# Side-chain swaps in an antibody Fv against a stress-response A/B barrel protein

The target is a bacterial stress-response A/B barrel domain-containing protein.

Target sequence: MLHHIVLFTWNDKVPAGHPAIAANELRQYAATLDGLVSYHCGPNAGHTPTAADFAVSAVFEDVAAWHAYDTADEHNRIRAEIFGPYVATRSVIQFDS

Starting Fv, numbered sequentially along each chain: VH: QVQLVQSGAEVKKPGASVKVSCKASGYTFTSGIINWVRQAPGQGLEWMGWIVPSIGITDYAQKVQGRVTMTADTSTSTAYMDLRSLRSDDTAVYYCARPGDYGWFFEMDVWGQGTTVTVSS VL: DIVMTQTPLSLSVTPGQPASISCKSSQSLLHGGVDHNLYWYLQKPGQPPQLLIYELSNRASGVPDRFSGSGSGTDFTLKISRVEAEDVGIYYCMQTKNGEATFGQGTKVEIK

A model of the two together, with the target as the first chain:
Amino acid sequence: MLHHIVLFTWNDKVPAGHPAIAANELRQYAATLDGLVSYHCGPNAGHTPTAADFAVSAVFEDVAAWHAYDTADEHNRIRAEIFGPYVATRSVIQFDS
Amino acid sequence: QVQLVQSGAEVKKPGASVKVSCKASGYTFTSGIINWVRQAPGQGLEWMGWIVPSIGITDYAQKVQGRVTMTADTSTSTAYMDLRSLRSDDTAVYYCARPGDYGWFFEMDVWGQGTTVTVSS
Amino acid sequence: DIVMTQTPLSLSVTPGQPASISCKSSQSLLHGGVDHNLYWYLQKPGQPPQLLIYELSNRASGVPDRFSGSGSGTDFTLKISRVEAEDVGIYYCMQTKNGEATFGQGTKVEIK
Repeated sequence: MLHHIVLFTWNDKVPAGHPAIAANELRQYAATLDGLVSYHCGPNAGHTPTAADFAVSAVFEDVAAWHAYDTADEHNRIRAEIFGPYVATRSVIQFDS
Repeated sequence: QVQLVQSGAEVKKPGASVKVSCKASGYTFTSGIINWVRQAPGQGLEWMGWIVPSIGITDYAQKVQGRVTMTADTSTSTAYMDLRSLRSDDTAVYYCARPGDYGWFFEMDVWGQGTTVTVSS
Repeated sequence: DIVMTQTPLSLSVTPGQPASISCKSSQSLLHGGVDHNLYWYLQKPGQPPQLLIYELSNRASGVPDRFSGSGSGTDFTLKISRVEAEDVGIYYCMQTKNGEATFGQGTKVEIK
């Protein structure tokens, strides 16, 4: 199984309430996918001071399932409309289990 | 095959406007952004701005803010860059560019062929 | 605005020899401890620019492994381990911090 984790920080252009919109867009998209074992995303819960503002934690059956998720038109739309204009940084890690 | 095909060369006088088109094919136009970049003769690359075609959100470089409008027509998969109040130093090749399939927002992997705009009195 | 300064502006290289291009930013490109805001492009004579390196050190598709990007903060380097005739052109660095892009002034690489 392939684990895919992304951490984001927002830039100064991000509107109030945007992290909730971003989480909903990603969850709606994730619900349409095959080969997805688990998908969790959302804003920093606020329990520790941390640099990251938003996270995606996903598990795919294999690399092919992740590749289909990553290159789909709906994922590209979310990247361009919901994340790209408002993200200052992103960090990605993938590992096998 | 992903392609960006731009409109032909333009010759303009100072004070006029120019509208450059960038027609996309081989991908879903609404799934990505378009950057605009220009290059004056013998000079380096200058970023002008970007547009998110699906929702029409734009951001423009400070130097051209107030003189440029970027638009997109999703029914024809075409982005436009309209530059007004032209000066001789707007003489340049104008490019559109987009990210690759895995690319992040500002990546410029696929480029149009360029549109030469000459501003002369 | 963030200014990107390239050195040298022109470089003449014997084929098979290494080349190194420096790019310096007027402000740190580091955000949240990460330097992913830097790109390199090659513009061959008479062609549009082409992507070489994305997000500091990752080679674009089809780019040979003789190209490598590195750096941190304000200081960035593109290295060509063995320059070939097809590497002739103008190299540009680009920063993307804070939702805008700025190119360096370019470095012309020629074969001597």

All structures and effects below are predictions from a structural model, plausible but untested by experiment.

1. The first mutant is VL N37D, at a CDR-L1 asparagine that grazes target Ala88. The swap is predicted to be damaging, and no reliable binding pose emerges. Aspartate keeps the shape but trades a hydrogen-bond donor for a negative charge, which probably suits this spot poorly.

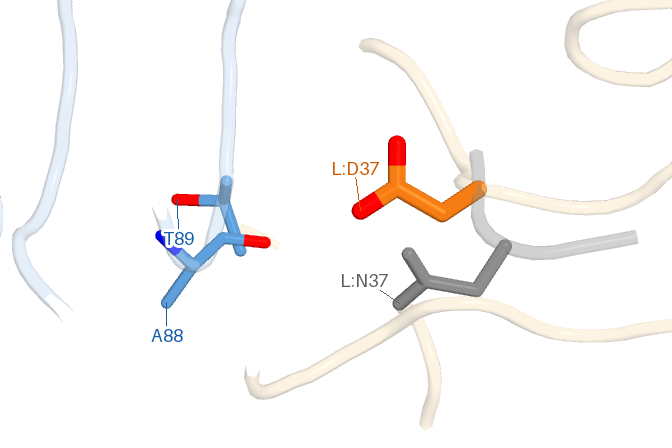
VL N37D, with the old side chain in gray, the new one in orange, and target Ala88 and Thr89 in blue. The close-ups each come from a single predicted structure, whose polar contacts are dashed; only those that persist from model to model count as bonds in the text.

2. VH W104Q replaces a CDR-H3 tryptophan that lies against target Phe8, Arg79, Phe83, Val87 and Arg90. The mutant scores below the baseline, still the starting design, and cannot be placed with confidence. A smaller, polar glutamine presumably fails to cover this largely hydrophobic patch.

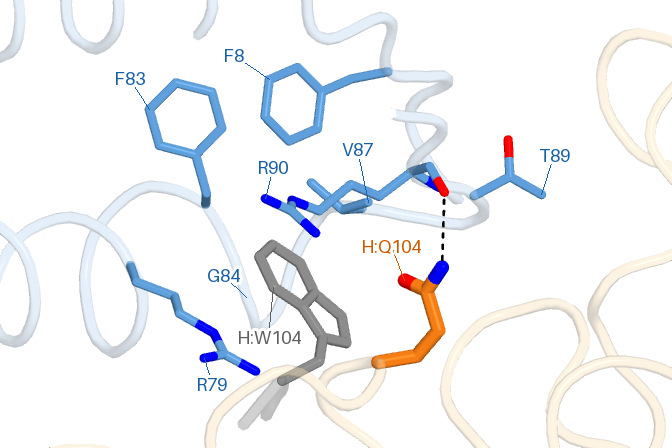
VH W104Q with target Phe8, Arg79, Phe83, Val87 and Arg90.

3. VH I33F alters a CDR-H1 isoleucine in light contact with target Ala80. The swap is expected to hurt. The pose is uncertain, so contacts offer no explanation, though the ring may be too bulky.

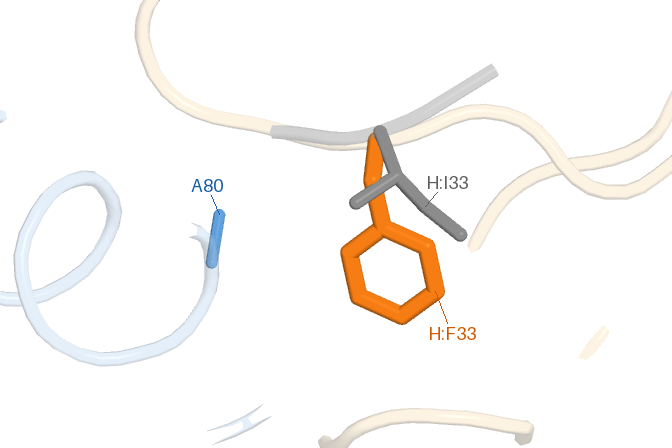
VH I33F beside target Ala80.

4. VH I57M changes a CDR-H2 residue that just reaches target Tyr86. It comes out ahead in the prediction and becomes the baseline. Methionine rests on target Pro85 and Tyr86, probably because its unbranched chain reaches farther. Elsewhere, VH Ser31 loses its packing with target Asn76, as does VH Tyr102 with target Asp70.

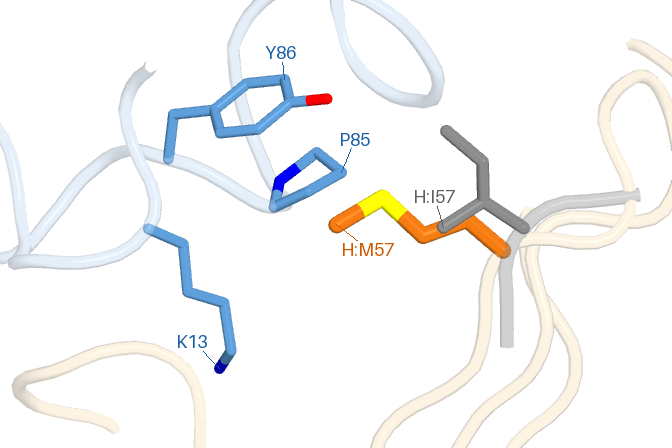
VH I57M with target Lys13, Pro85 and Tyr86.

5. In VH S54P + VL N98L, the original serine hydrogen-bonds to and packs against target Glu81, while the asparagine skims target Asn11, Lys13 and Ala88. The predicted loss is large, with no dependable pose. Proline removes a hydroxyl and constrains the backbone, and leucine brings a greasy group near polar residues. Either or both could be responsible.

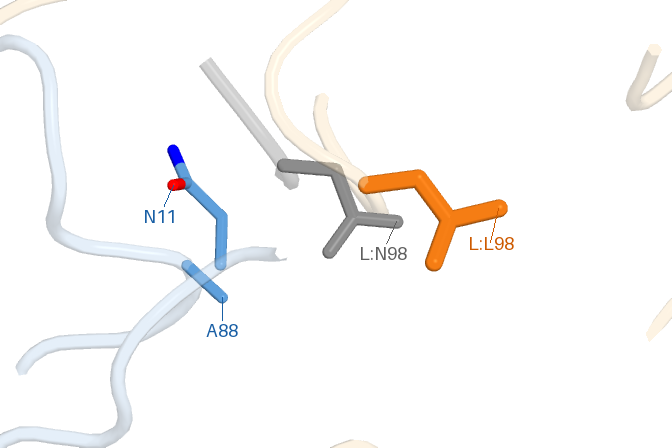
VL N98L with target Asn11 and Ala88.

6. VH T28H replaces a threonine hydrogen-bonded to target Asp73. The swap is predicted to be tolerated, but brings no gain and is not kept. Histidine only brushes that aspartate, and VH Tyr102 stops packing against target His67. The threonine's bond therefore seems dispensable.

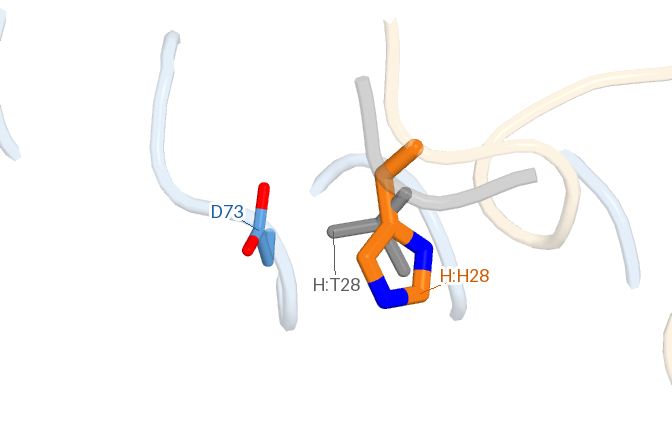
VH T28H beside target Asp73.

7. VL D35S removes a CDR-L1 charge that has no lasting contact with the target. The mutant scores level with the baseline, which stays. Serine finds no partner either, which probably explains the indifference, although VH Ser31 regains target Asn76.

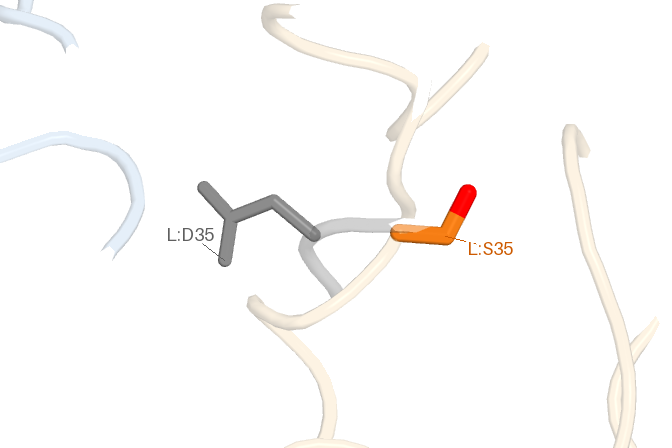
VL D35S, with the old binder overlaid on the new pose and no target residue close enough to draw.

8. Next is VH D101I + VL H36N. In the baseline, the aspartate lightly touches target Asp70, Thr71, Asn76 and Arg79, and the histidine has no stable target contact. The pair is predicted to be advantageous, and both swaps are carried forward. VL Asn36 hydrogen-bonds to the backbone of target Arg90, while VH Ile101 grazes target Asn76 and VH Ser31 packs against it. The new bond may help, as may removing a negative charge near target Asp70, but the effects cannot be separated.

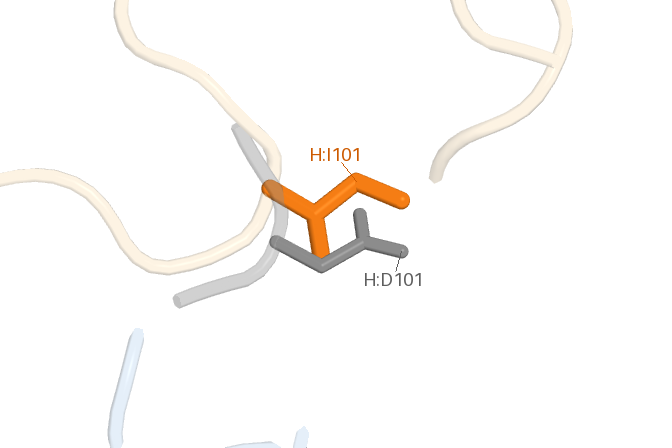
VH D101I, with no target residue near enough to show.

9. VL N37L replaces an asparagine that now hydrogen-bonds to the backbone of target Ala88. This mutant comes out behind in the prediction. Leucine leans on target Thr89 instead, and packing is lost between VH Ser31 and target Asp73 and between VH Ile33 and target Ala80. Neither leucine nor aspartate can donate a side-chain hydrogen bond, suggesting that the position needs a donor.

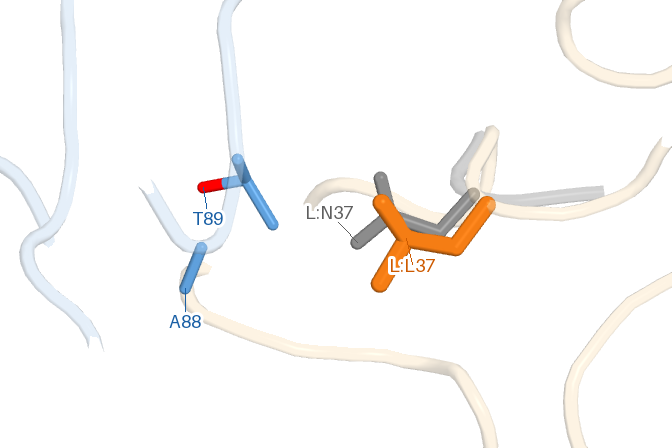
VL N37L with target Ala88 and Thr89.

10. VH G32L + VL E100D changes a glycine that scarcely meets target Ala80 and a glutamate salt-bridged to target Lys13. The prediction is essentially unchanged, and neither swap is kept. VH Leu32 sits against target Asn76, the shorter VL Asp100 preserves the bridge, and VH Gly103 gains a backbone hydrogen bond to target Arg79. These gains may be offset as VH Ser31 and Met57 lose their packing with target Asn76 and Tyr86, respectively.

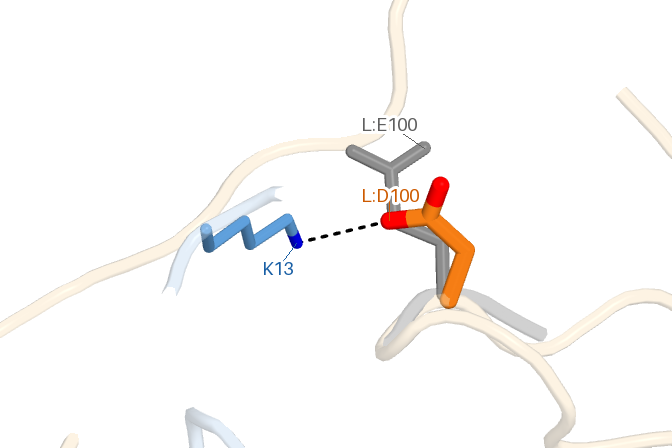
VL E100D beside target Lys13.

11. VH I55T + VL N98D replaces an isoleucine packed against target Glu81 and an asparagine at the fringe of target Asn11 and Lys13. The pair is predicted to be neutral, so the baseline stands. Threonine keeps the packing, perhaps because it shares isoleucine's branching. Backbone hydrogen bonds link VL Asp98 to target Lys13 and VH Gly103 to target Arg79, while VH Ser31 slips off target Asp73.

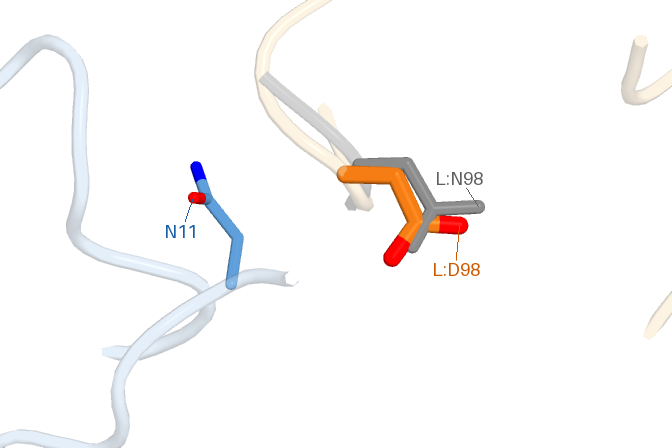
VL N98D beside target Asn11.

12. VH G32Y puts an aromatic ring in place of the glycine that grazes target Ala80. The result is a predicted gain and a new baseline. Tyrosine both packs against and hydrogen-bonds to target Asn76, and VH Ser31 bonds to the backbone of target Asp73. This comes despite losing the bond from VL His31 to the target Trp10 backbone and the bridge from VL Glu100 to target Lys13. Leucine offered only packing in its paired mutant, so tyrosine's hydrogen bond may make the difference.

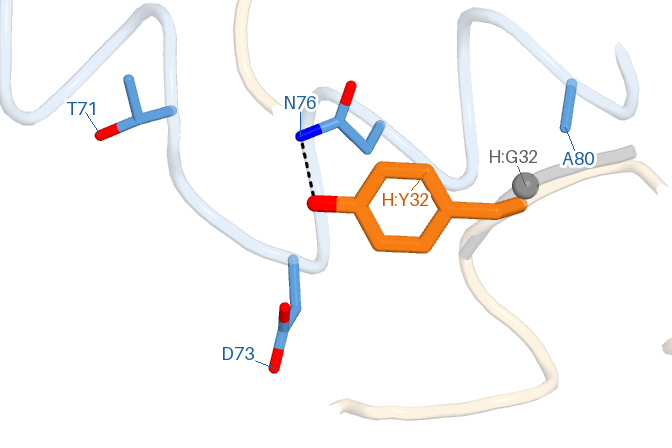
VH G32Y with target Thr71, Asp73, Asn76 and Ala80.

13. VL G32S alters a CDR-L1 glycine in faint contact with target Thr9. It is expected neither to help nor to hurt, and is left out. Serine merely skims target Thr9 and Ala51, apparently too lightly to matter.

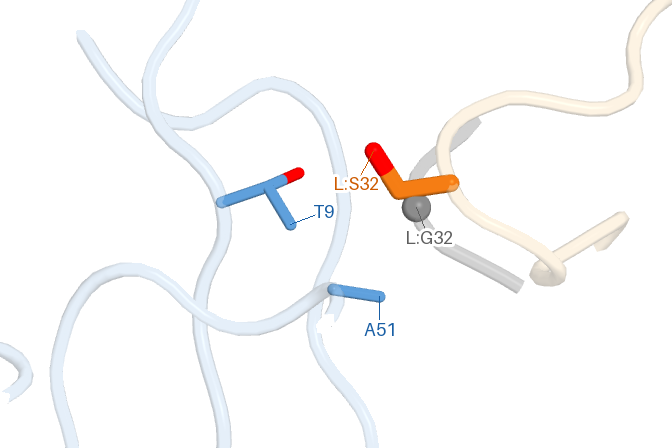
VL G32S with target Thr9 and Ala51.

14. In VH T30W + VH G103K, the original threonine brushes target Arg77 and Glu81, and the glycine brushes target Arg79. The mutant scores below the baseline. Tryptophan settles on target Arg77, but lysine hardly engages target Arg79. VH Ser31 loses its bond and packing with target Asp73, and VH Ile101 its backbone bond to target Asn76. Added bulk or like-charge repulsion may shift the loops, though neither swap is tested alone.

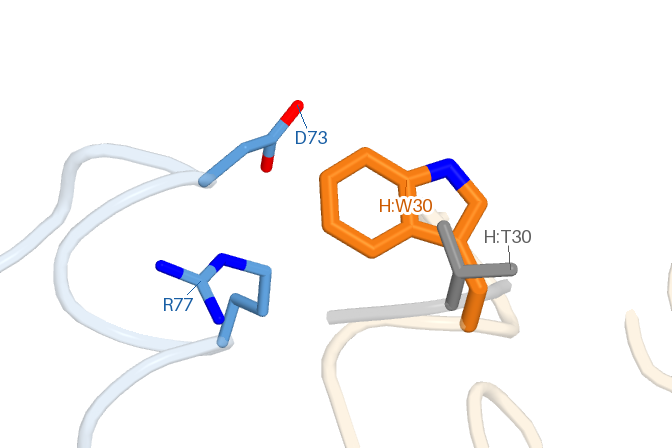
VH T30W with target Asp73 and Arg77.

15. VH I33W enlarges the isoleucine now packed against target Ala80. The swap is predicted to be damaging. Tryptophan contacts target Gly84 and Pro85 instead, while VH Ile101 loses its backbone bond to target Asn76, and VH Trp104 and Phe105 lose their packing with target Val87 and Pro85, respectively. Since phenylalanine also fares badly, an aromatic ring here probably crowds CDR-H3.

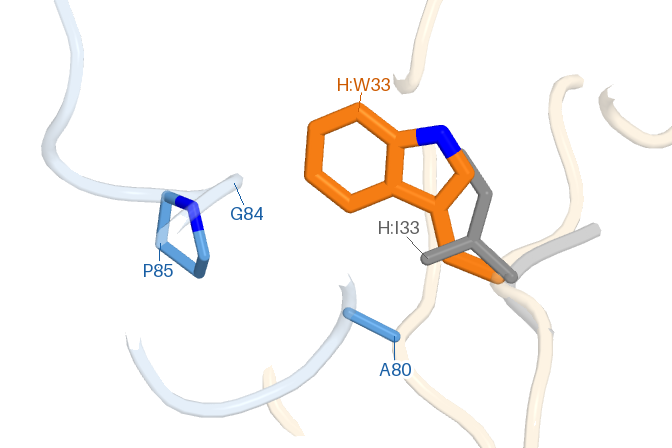
VH I33W with target Ala80, Gly84 and Pro85.

The best design carries VH G32Y + VH I57M + VH D101I + VL H36N. It scores far above the start, and its interface is predicted with confidence.

Final Fv: VH: QVQLVQSGAEVKKPGASVKVSCKASGYTFTSYIINWVRQAPGQGLEWMGWIVPSIGMTDYAQKVQGRVTMTADTSTSTAYMDLRSLRSDDTAVYYCARPGIYGWFFEMDVWGQGTTVTVSS VL: DIVMTQTPLSLSVTPGQPASISCKSSQSLLHGGVDNNLYWYLQKPGQPPQLLIYELSNRASGVPDRFSGSGSGTDFTLKISRVEAEDVGIYYCMQTKNGEATFGQGTKVEIK

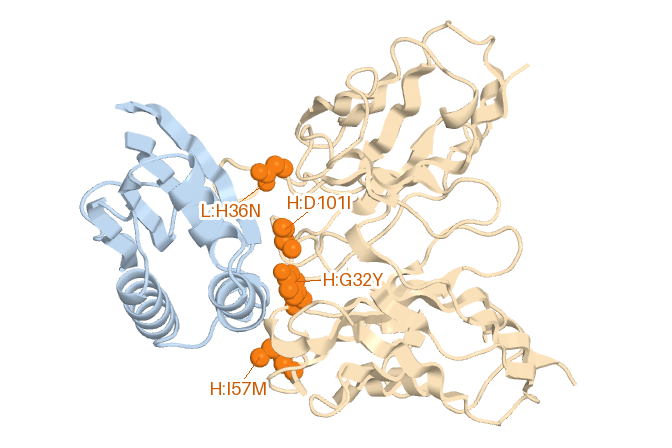
The final complex, with the target in pale blue, the binder in pale orange and side chains that differ from the start as orange spheres.

Against this target, the predictions favor a hydrophobic center, with a large aromatic at VH 104 covering target Phe8, Phe83 and Val87, and VH Phe105 over target Ala80, Gly84 and Pro85. Nearby, they favor a modest aliphatic side chain at VH 33, a flexible methionine at VH 57 joining VH Trp50 on target Pro85, and a tyrosine at VH 32 that both packs and bonds with target Asn76.

Neutral amides at VL 36 and 37 suit the target backbone at Arg90 and Ala88, although VL Asn36 is supported only together with VH Ile101. VH Ser54 bonds to target Glu81, and the acidic VH Asp59 and VL Glu55, neither of them varied, pair with target Lys13 and Arg90.

The predictions argue against a smaller polar residue at VH 104, aromatics at VH 33 and loss of the donor at VL 37. They also disfavor VH S54P + VL N98L and VH T30W + VH G103K, each judged as a pair.